Nanobody variants against a eukaryotic ribosomal protein eL8/eL30/eS12/Gadd45 domain-containing protein

Target sequence: MTEEVNPKAYPLAEQALTSKIMTLIQQAVNYKQLRRGANEATKTLNRGLSEFIVMAADAEPIEIILHLPLLCEDKNVPYVFVRSKQALGRACGVSRPIVACSVTIDEGSQLKSQIVSIQQEIERLLV

Starting nanobody (VHH, 119 residues): EVQLVESGGGLVQAGGSLRLFCAASGFSVSNAYMAWLRQAPGKRREWVALITPSGITNYAKSVKDRFTISRDNAKNTVSLQMNSLKPEDTAIYFCAKGTFVNRRWEFSWGQGTQVTVSS

Here is the predicted structure of the unmutated complex.
Amino acid sequence: MTEEVNPKAYPLAEQALTSKIMTLIQQAVNYKQLRRGANEATKTLNRGLSEFIVMAADAEPIEIILHLPLLCEDKNVPYVFVRSKQALGRACGVSRPIVACSVTIDEGSQLKSQIVSIQQEIERLLV
Amino acid sequence: EVQLVESGGGLVQAGGSLRLFCAASGFSVSNAYMAWLRQAPGKRREWVALITPSGITNYAKSVKDRFTISRDNAKNTVSLQMNSLKPEDTAIYFCAKGTFVNRRWEFSWGQGTQVTVSS
């Protein structure tokens, strides 16, 4: 049984970072700092409203979200893949799979230190 | 050396059509993710269209059904056919290349070509 992740799902968060990201996403839902879906993530990037982007490595076909790495590179927005769209959906507070989401900017957010920490971890992966 | 040179921009009346070209060198467009982005005056650069190595295309909602991305592997070019142009399509249009090499994304950008749509 293969456990291969699509190699185009780069960078891929390891277990510890994945747990940190999922916890932050759950909190971001409560603070209304989360936009679910590839189209919503695209909108936040175009509008300059994204802190970072999370994508699912098991999106099928993965090509449906690969414009997001391009946009993130263009906007200098950190981006990362996690292994499971099902797990991402649960973190986003929905029962359906989610292939991409955006943690959004809020200047007064109580989540800011956690967001900055995750951004720094992601940026180290992208080097 | 990777180079992307856009051409075909110009002034066109609303409702008209224009075709942009991106001449690529230093790599094969058939092995790359190719994209068009645009930047309108005073606005942030936005994604317009993407074509994958396998030929799957994807479009921003604002241009879907009006714009068509395609490539010519023999000429090593990517093009953007723009129909039913609107004044809000006025922008500098950039060609971009993305490849996944050595477990990393590599992205390159052209210098852009101006499209102006008059009402």

The site centred on the target's helical stretch from Glu63 to Lys75 and a neighbouring loop bearing Pro7, Lys8 and Tyr10. The starting nanobody met it with its three CDR loops and part of its framework. Residues are numbered sequentially along each chain, not by an antibody scheme. All structures were generated by a model, and the effects on binding were predicted from them rather than measured.

Tyr33Thr, in CDR1, left predicted affinity about where it was. The tyrosine had rested against target Lys8 and Leu66, whereas threonine found no lasting partner, which suggests that the ring brought little net benefit. The starting design was kept.

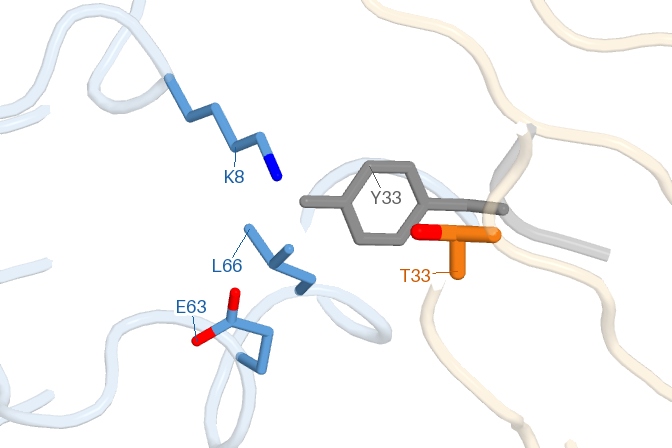
Tyr33Thr near target Lys8, Glu63 and Leu66, with the old side chain in gray, the new one in orange and target residues in blue. In every panel, a dashed line is a polar contact in that particular model; a bond that most other predictions lack is treated as absent in the text.

Ala96Glu + Arg104Tyr, both in CDR3, made the modelled interaction far weaker. Ala96 had only grazed target Leu70, while Arg104 had lain against target Tyr10 and Val127 and hydrogen-bonded to the backbone of Leu126 and Val127. The variant could not be placed reliably. A charge beside a leucine or the loss of the arginine's bonds could each be responsible.

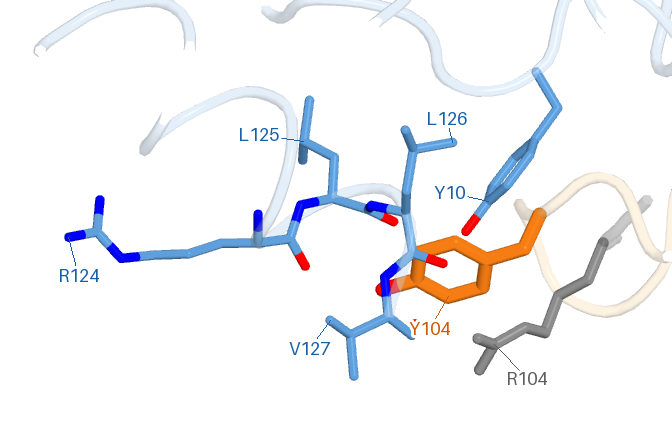
Arg104Tyr, overlaid on the earlier pose, with target Tyr10 and Arg124 to Val127.

Thr52Ser + Ser54Ala, in CDR2, came out far ahead in the prediction and became the best design so far. Binder residue 52 touched target Glu63 before and after, and residue 54 had no persistent contact in either form. The contacts do not explain the gain, and neither substitution can take the credit alone.

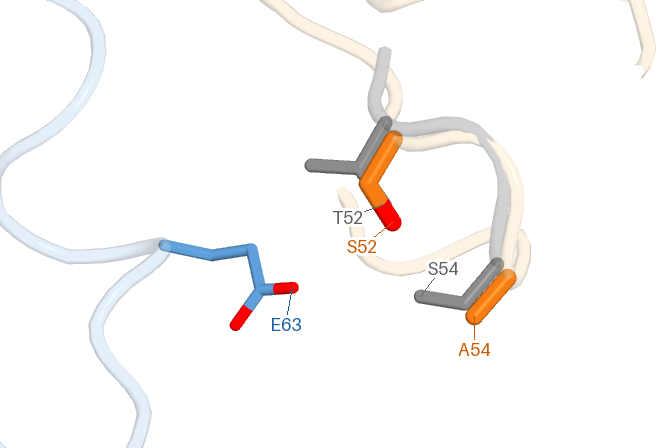
Thr52Ser + Ser54Ala with target Glu63.

Ala35Trp + Leu50Asn, added to that new design, underperformed badly in silico. Ala35 in CDR1 had just reached target Leu70, and Leu50 in CDR2 had leaned on target His67. No dependable pose emerged. Crowding by the tryptophan and the loss of a nonpolar contact are both plausible causes.

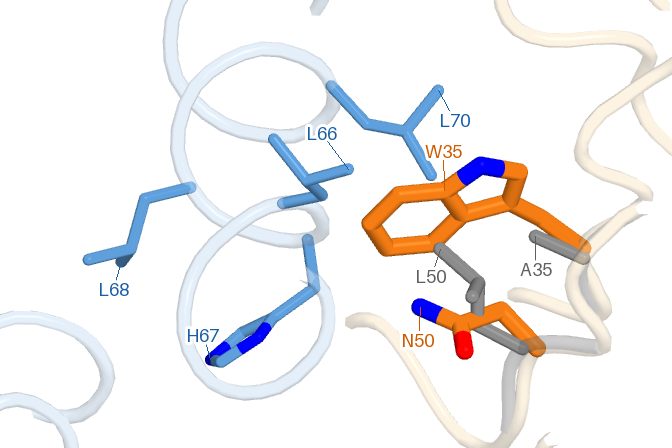
Ala35Trp + Leu50Asn, overlaid on the earlier pose, with target Leu66, His67, Leu68 and Leu70.

With Phe107Ile in CDR3, predicted affinity was lower. The phenyl ring had spanned target Pro69, Leu70 and Glu73, but isoleucine reached only Leu70. Although some contacts formed elsewhere, binder Trp105 lost its hydrogen bond to the target Lys8 backbone and binder Trp109 came off Leu70. A branched side chain seems to cover this helical surface less well than a flat ring.

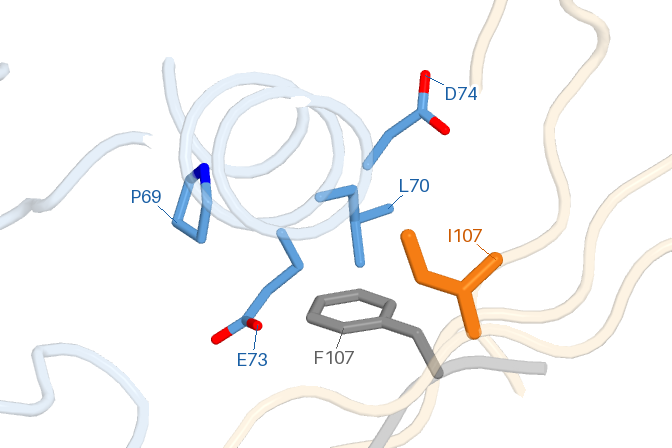
Phe107Ile with target Pro69, Leu70, Glu73 and Asp74.

Asn31Asp, in CDR1, made no appreciable difference to the modelled interaction and was not carried forward. Neither residue engaged the target steadily, so the added charge probably sat too far away to matter.

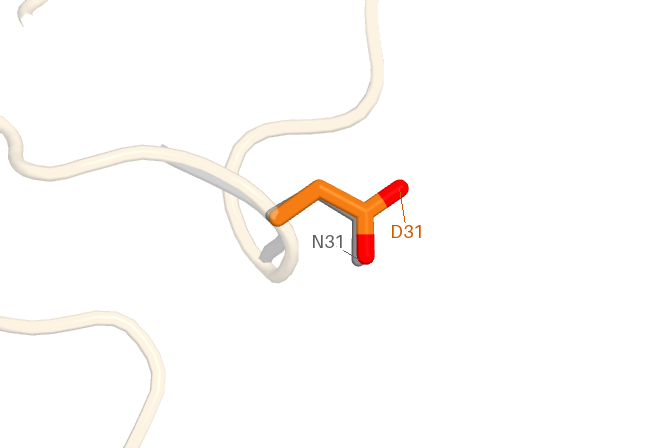
Asn31Asp, with no target residue near enough to be drawn.

Ser52Ala finished about level with the best design so far in the prediction. Alanine still touched target Glu63, and binder Ile56 picked up target Pro61. The hydroxyl at this CDR2 position therefore appears dispensable, although serine stayed in the design.

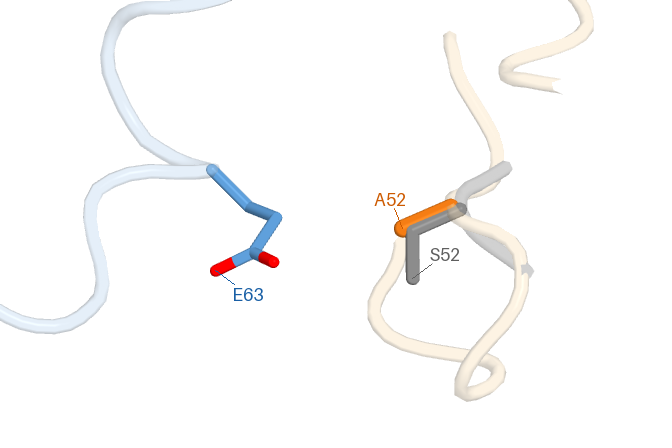
Ser52Ala beside target Glu63.

Ala96Met weakened the modelled interaction. Methionine settled against target Leu70, which alanine had hardly reached, and binder Arg103 gained target Tyr10. However, binder Trp109 lost Leu70, binder Phe107 lost target Pro69, and binder Trp105 lost its bond to the target Lys8 backbone. The longer side chain may have made its own contact by displacing more useful aromatic ones.

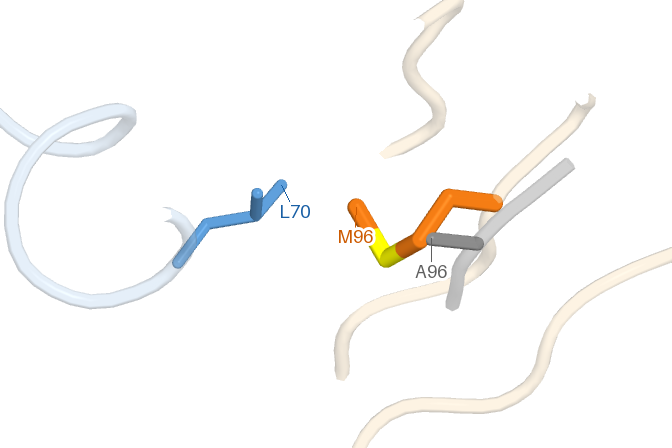
Ala96Met beside target Leu70.

Asn58Tyr + Trp105Gln fell far behind in the prediction. Asn58 in CDR2 had brushed target Glu63, Ile64 and His67, while Trp105 in CDR3 had lain against target Lys8 and Leu66 and bonded to the Lys8 backbone. The variant's position on the target was uncertain. Glutamine lacks the indole's broad surface and tyrosine adds bulk, but their effects could not be separated.

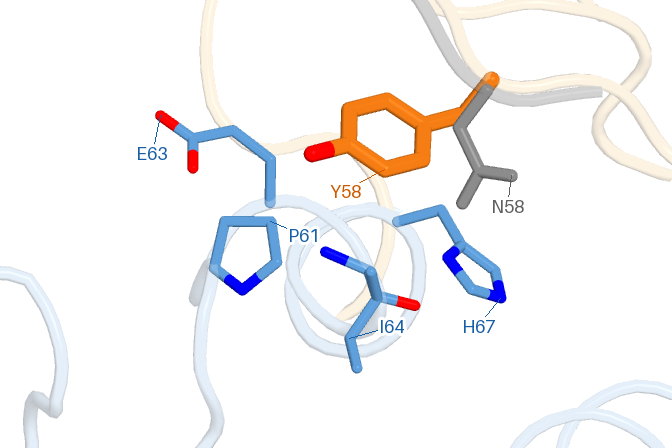
Asn58Tyr, overlaid on the earlier pose, with target Pro61, Glu63, Ile64 and His67.

For Asn58Tyr + Phe107Gly, predicted affinity was far lower, again without a trustworthy pose. Glycine removed the ring that had covered target Pro69, Leu70 and Glu73. Since both variants containing Asn58Tyr also lost a CDR3 aromatic, the tyrosine's own effect remained unknown.

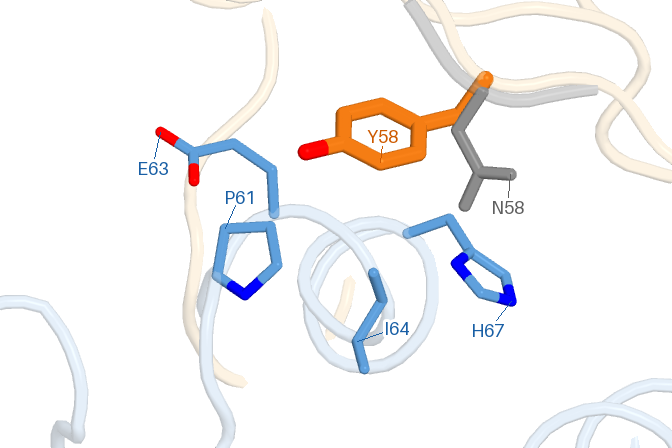
Asn58Tyr from this pair, laid onto the earlier pose, near target Pro61, Glu63, Ile64 and His67.

Phe100Val, in CDR3, outperformed the best design so far in silico and was carried forward with Ser52 and Ala54. Phenylalanine had touched target Pro7, Lys8 and Tyr10, and valine kept only Lys8. Meanwhile binder Arg103 gained target Tyr10 and binder Trp105 gained target Pro69. The smaller residue may have let the rest of the loop settle more closely.

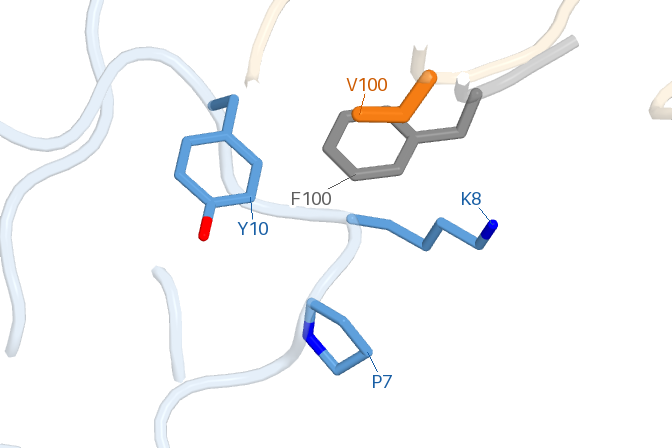
Phe100Val with target Pro7, Lys8 and Tyr10.

The modelled interaction became far weaker with Asn102Gly, and no reliable pose was found. This CDR3 asparagine had made no sustained contact with the target, so contacts do not account for the loss. Glycine may have loosened the loop that presents the neighbouring side chains.

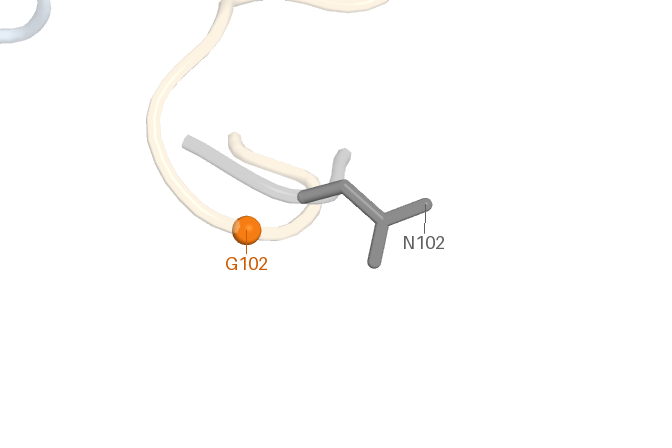
Asn102Gly, with no target residue close enough to show.

Trp105Ile came out behind in the prediction. Tryptophan had bonded to the target Lys8 backbone and rested on target Leu66 and Pro69. The nanobody now adopted a different pose, in which isoleucine touched target Leu126 and formed a backbone-to-backbone hydrogen bond with it. The indole probably helped to fix the original orientation.

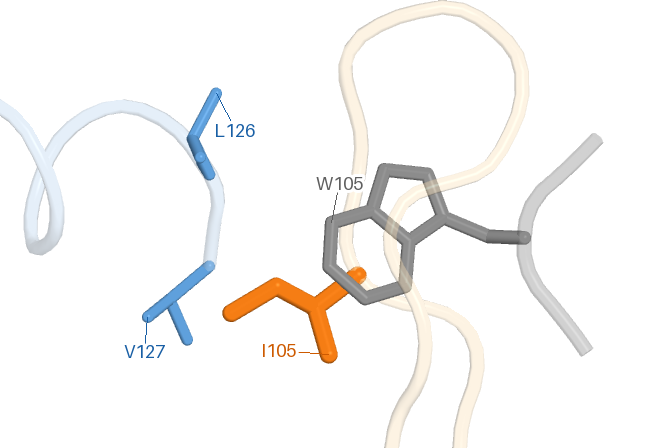
Trp105Ile with target Leu126 and Val127, the old binder overlaid on the new pose.

Phe107Met lowered predicted affinity sharply. Methionine kept target Leu70 but gave up Pro69 and Glu73. Binder Leu37 and Trp109 also lost their hold on Leu70, although binder Trp105 gained it. As with isoleucine here, hydrophobicity alone did not appear to replace the shape of the ring.

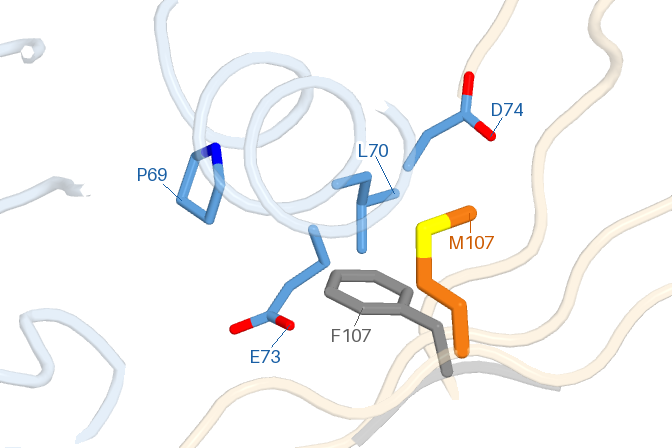
Phe107Met with target Pro69, Leu70, Glu73 and Asp74.

Tyr33Trp underperformed in silico. Tryptophan retained target Lys8 and Leu66 and added Glu63, while binder Asn58 gained a hydrogen bond to the Glu63 backbone. These added contacts do not explain the decline, though a larger ring may be a poor match for such charged surroundings.

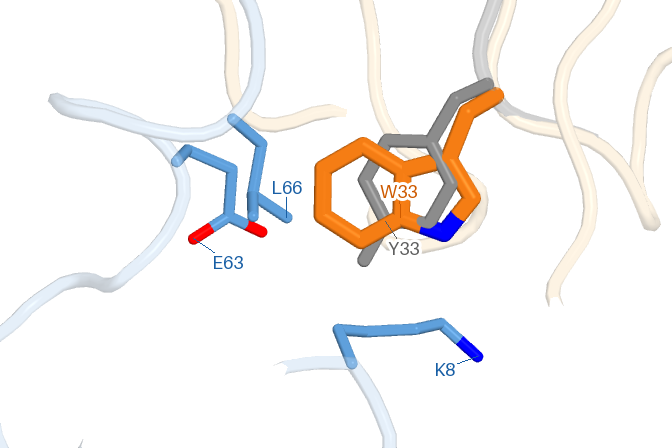
Tyr33Trp with target Lys8, Glu63 and Leu66.

Tyr33Asp made the modelled interaction far stronger and joined the best design so far. Aspartate exchanged the ring's contacts with target Lys8 and Leu66 for a salt bridge to Lys8. Binder Asn58 and Trp105 gained hydrogen bonds to the backbone of target Glu63 and Tyr10 respectively, while binder Leu50 left target His67. Threonine had changed little in the starting design, so the gain probably came from pairing with the lysine's charge rather than simply from removing bulk.

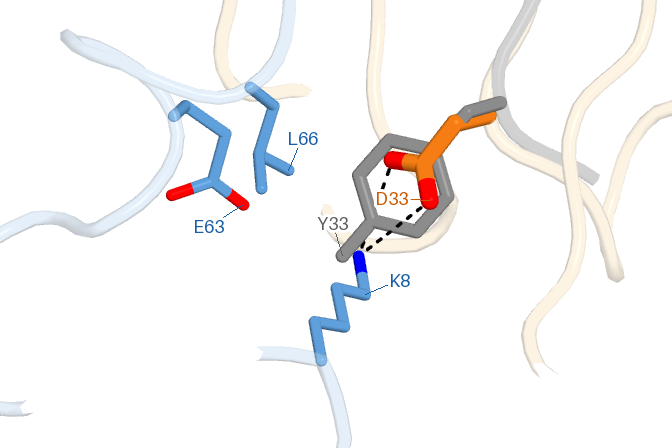
Tyr33Asp with target Lys8, Glu63 and Leu66.

Ile56Leu + Phe107Arg ended far behind that design in the prediction. In CDR2, leucine kept target Glu63 and added Pro61. Arginine left the patch of target Pro69, Leu70 and Glu73 for a salt bridge with target Asp74, and binder Arg104 paired with Glu73. Binder Trp105 gained Leu70 but lost its packing and hydrogen bond with target Lys8, and binder Asn58 lost its bond to Glu63. The new charge pairs apparently did not repay these losses, though neither substitution was tested alone.

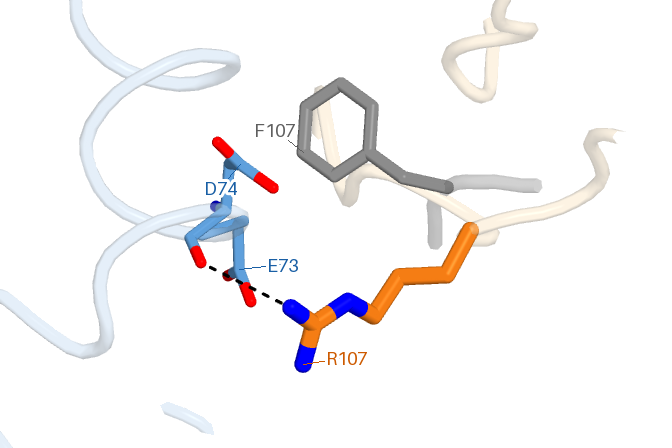
Phe107Arg with target Glu73 and Asp74, the old binder overlaid on the new pose.

Trp105Leu gave a much lower predicted affinity. By then the tryptophan touched target Lys8, Leu66, Pro69 and Tyr79 and hydrogen-bonded to the backbone of Lys8 and Tyr10. Leucine retained only Pro69, and binder Trp109 lost target Leu70. A smaller side chain with no hydrogen-bond donor seems unable to link the target's loop and helix in the same way.

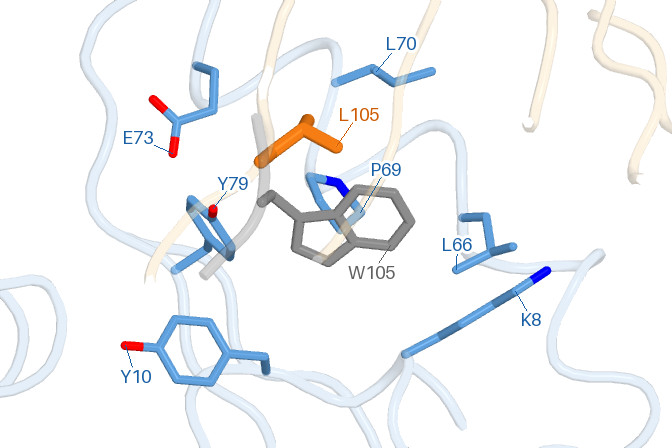
Trp105Leu with target Lys8, Tyr10, Leu66, Pro69 and Tyr79 among the residues drawn.

The best design overall carried Tyr33Asp + Thr52Ser + Ser54Ala + Phe100Val. It far outperformed the start in silico, and its interface was predicted with confidence.

Final sequence: EVQLVESGGGLVQAGGSLRLFCAASGFSVSNADMAWLRQAPGKRREWVALISPAGITNYAKSVKDRFTISRDNAKNTVSLQMNSLKPEDTAIYFCAKGTVVNRRWEFSWGQGTQVTVSS

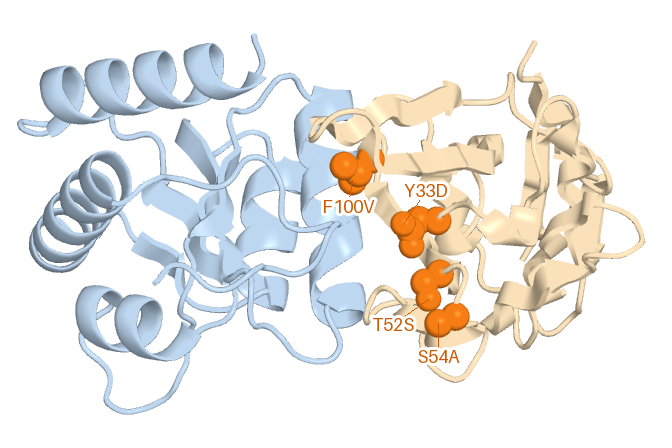
The final complex, with the target in pale blue, the binder in pale orange and the side chains that differ from the start as orange spheres.

The predictions favored an interface carried by CDR3 aromatics and a well-placed charge. Binder position 105 did best with tryptophan, reaching from the backbone of target Lys8 and Tyr10 to Leu66, Pro69 and Tyr79. Position 107 did best with phenylalanine across target Pro69, Leu70 and Glu73, and position 33 with aspartate facing target Lys8. Valine was preferred to phenylalanine at 100, and the small Ser52 and Ala54 were favored as a pair, with alanine about as good at 52. The binder's framework, which was never varied, supplied Leu37, Trp47 and Trp109 around target His67, Leu70 and Leu71, and an Arg45 salt bridge to target Asp74.

The predictions disfavored aliphatic replacements at binder positions 105 and 107, tryptophan at 33, methionine at 96 and glycine at 102. Polar residues or glycine in place of Trp105 or Phe107, added bulk at 35 or 58, and the loss of Leu50 or Arg104 appeared only in paired substitutions that fared badly, so they are less certain warnings. Extra contacts alone did not ensure higher predicted affinity, particularly when they came at the expense of those made by Trp105 and Phe107.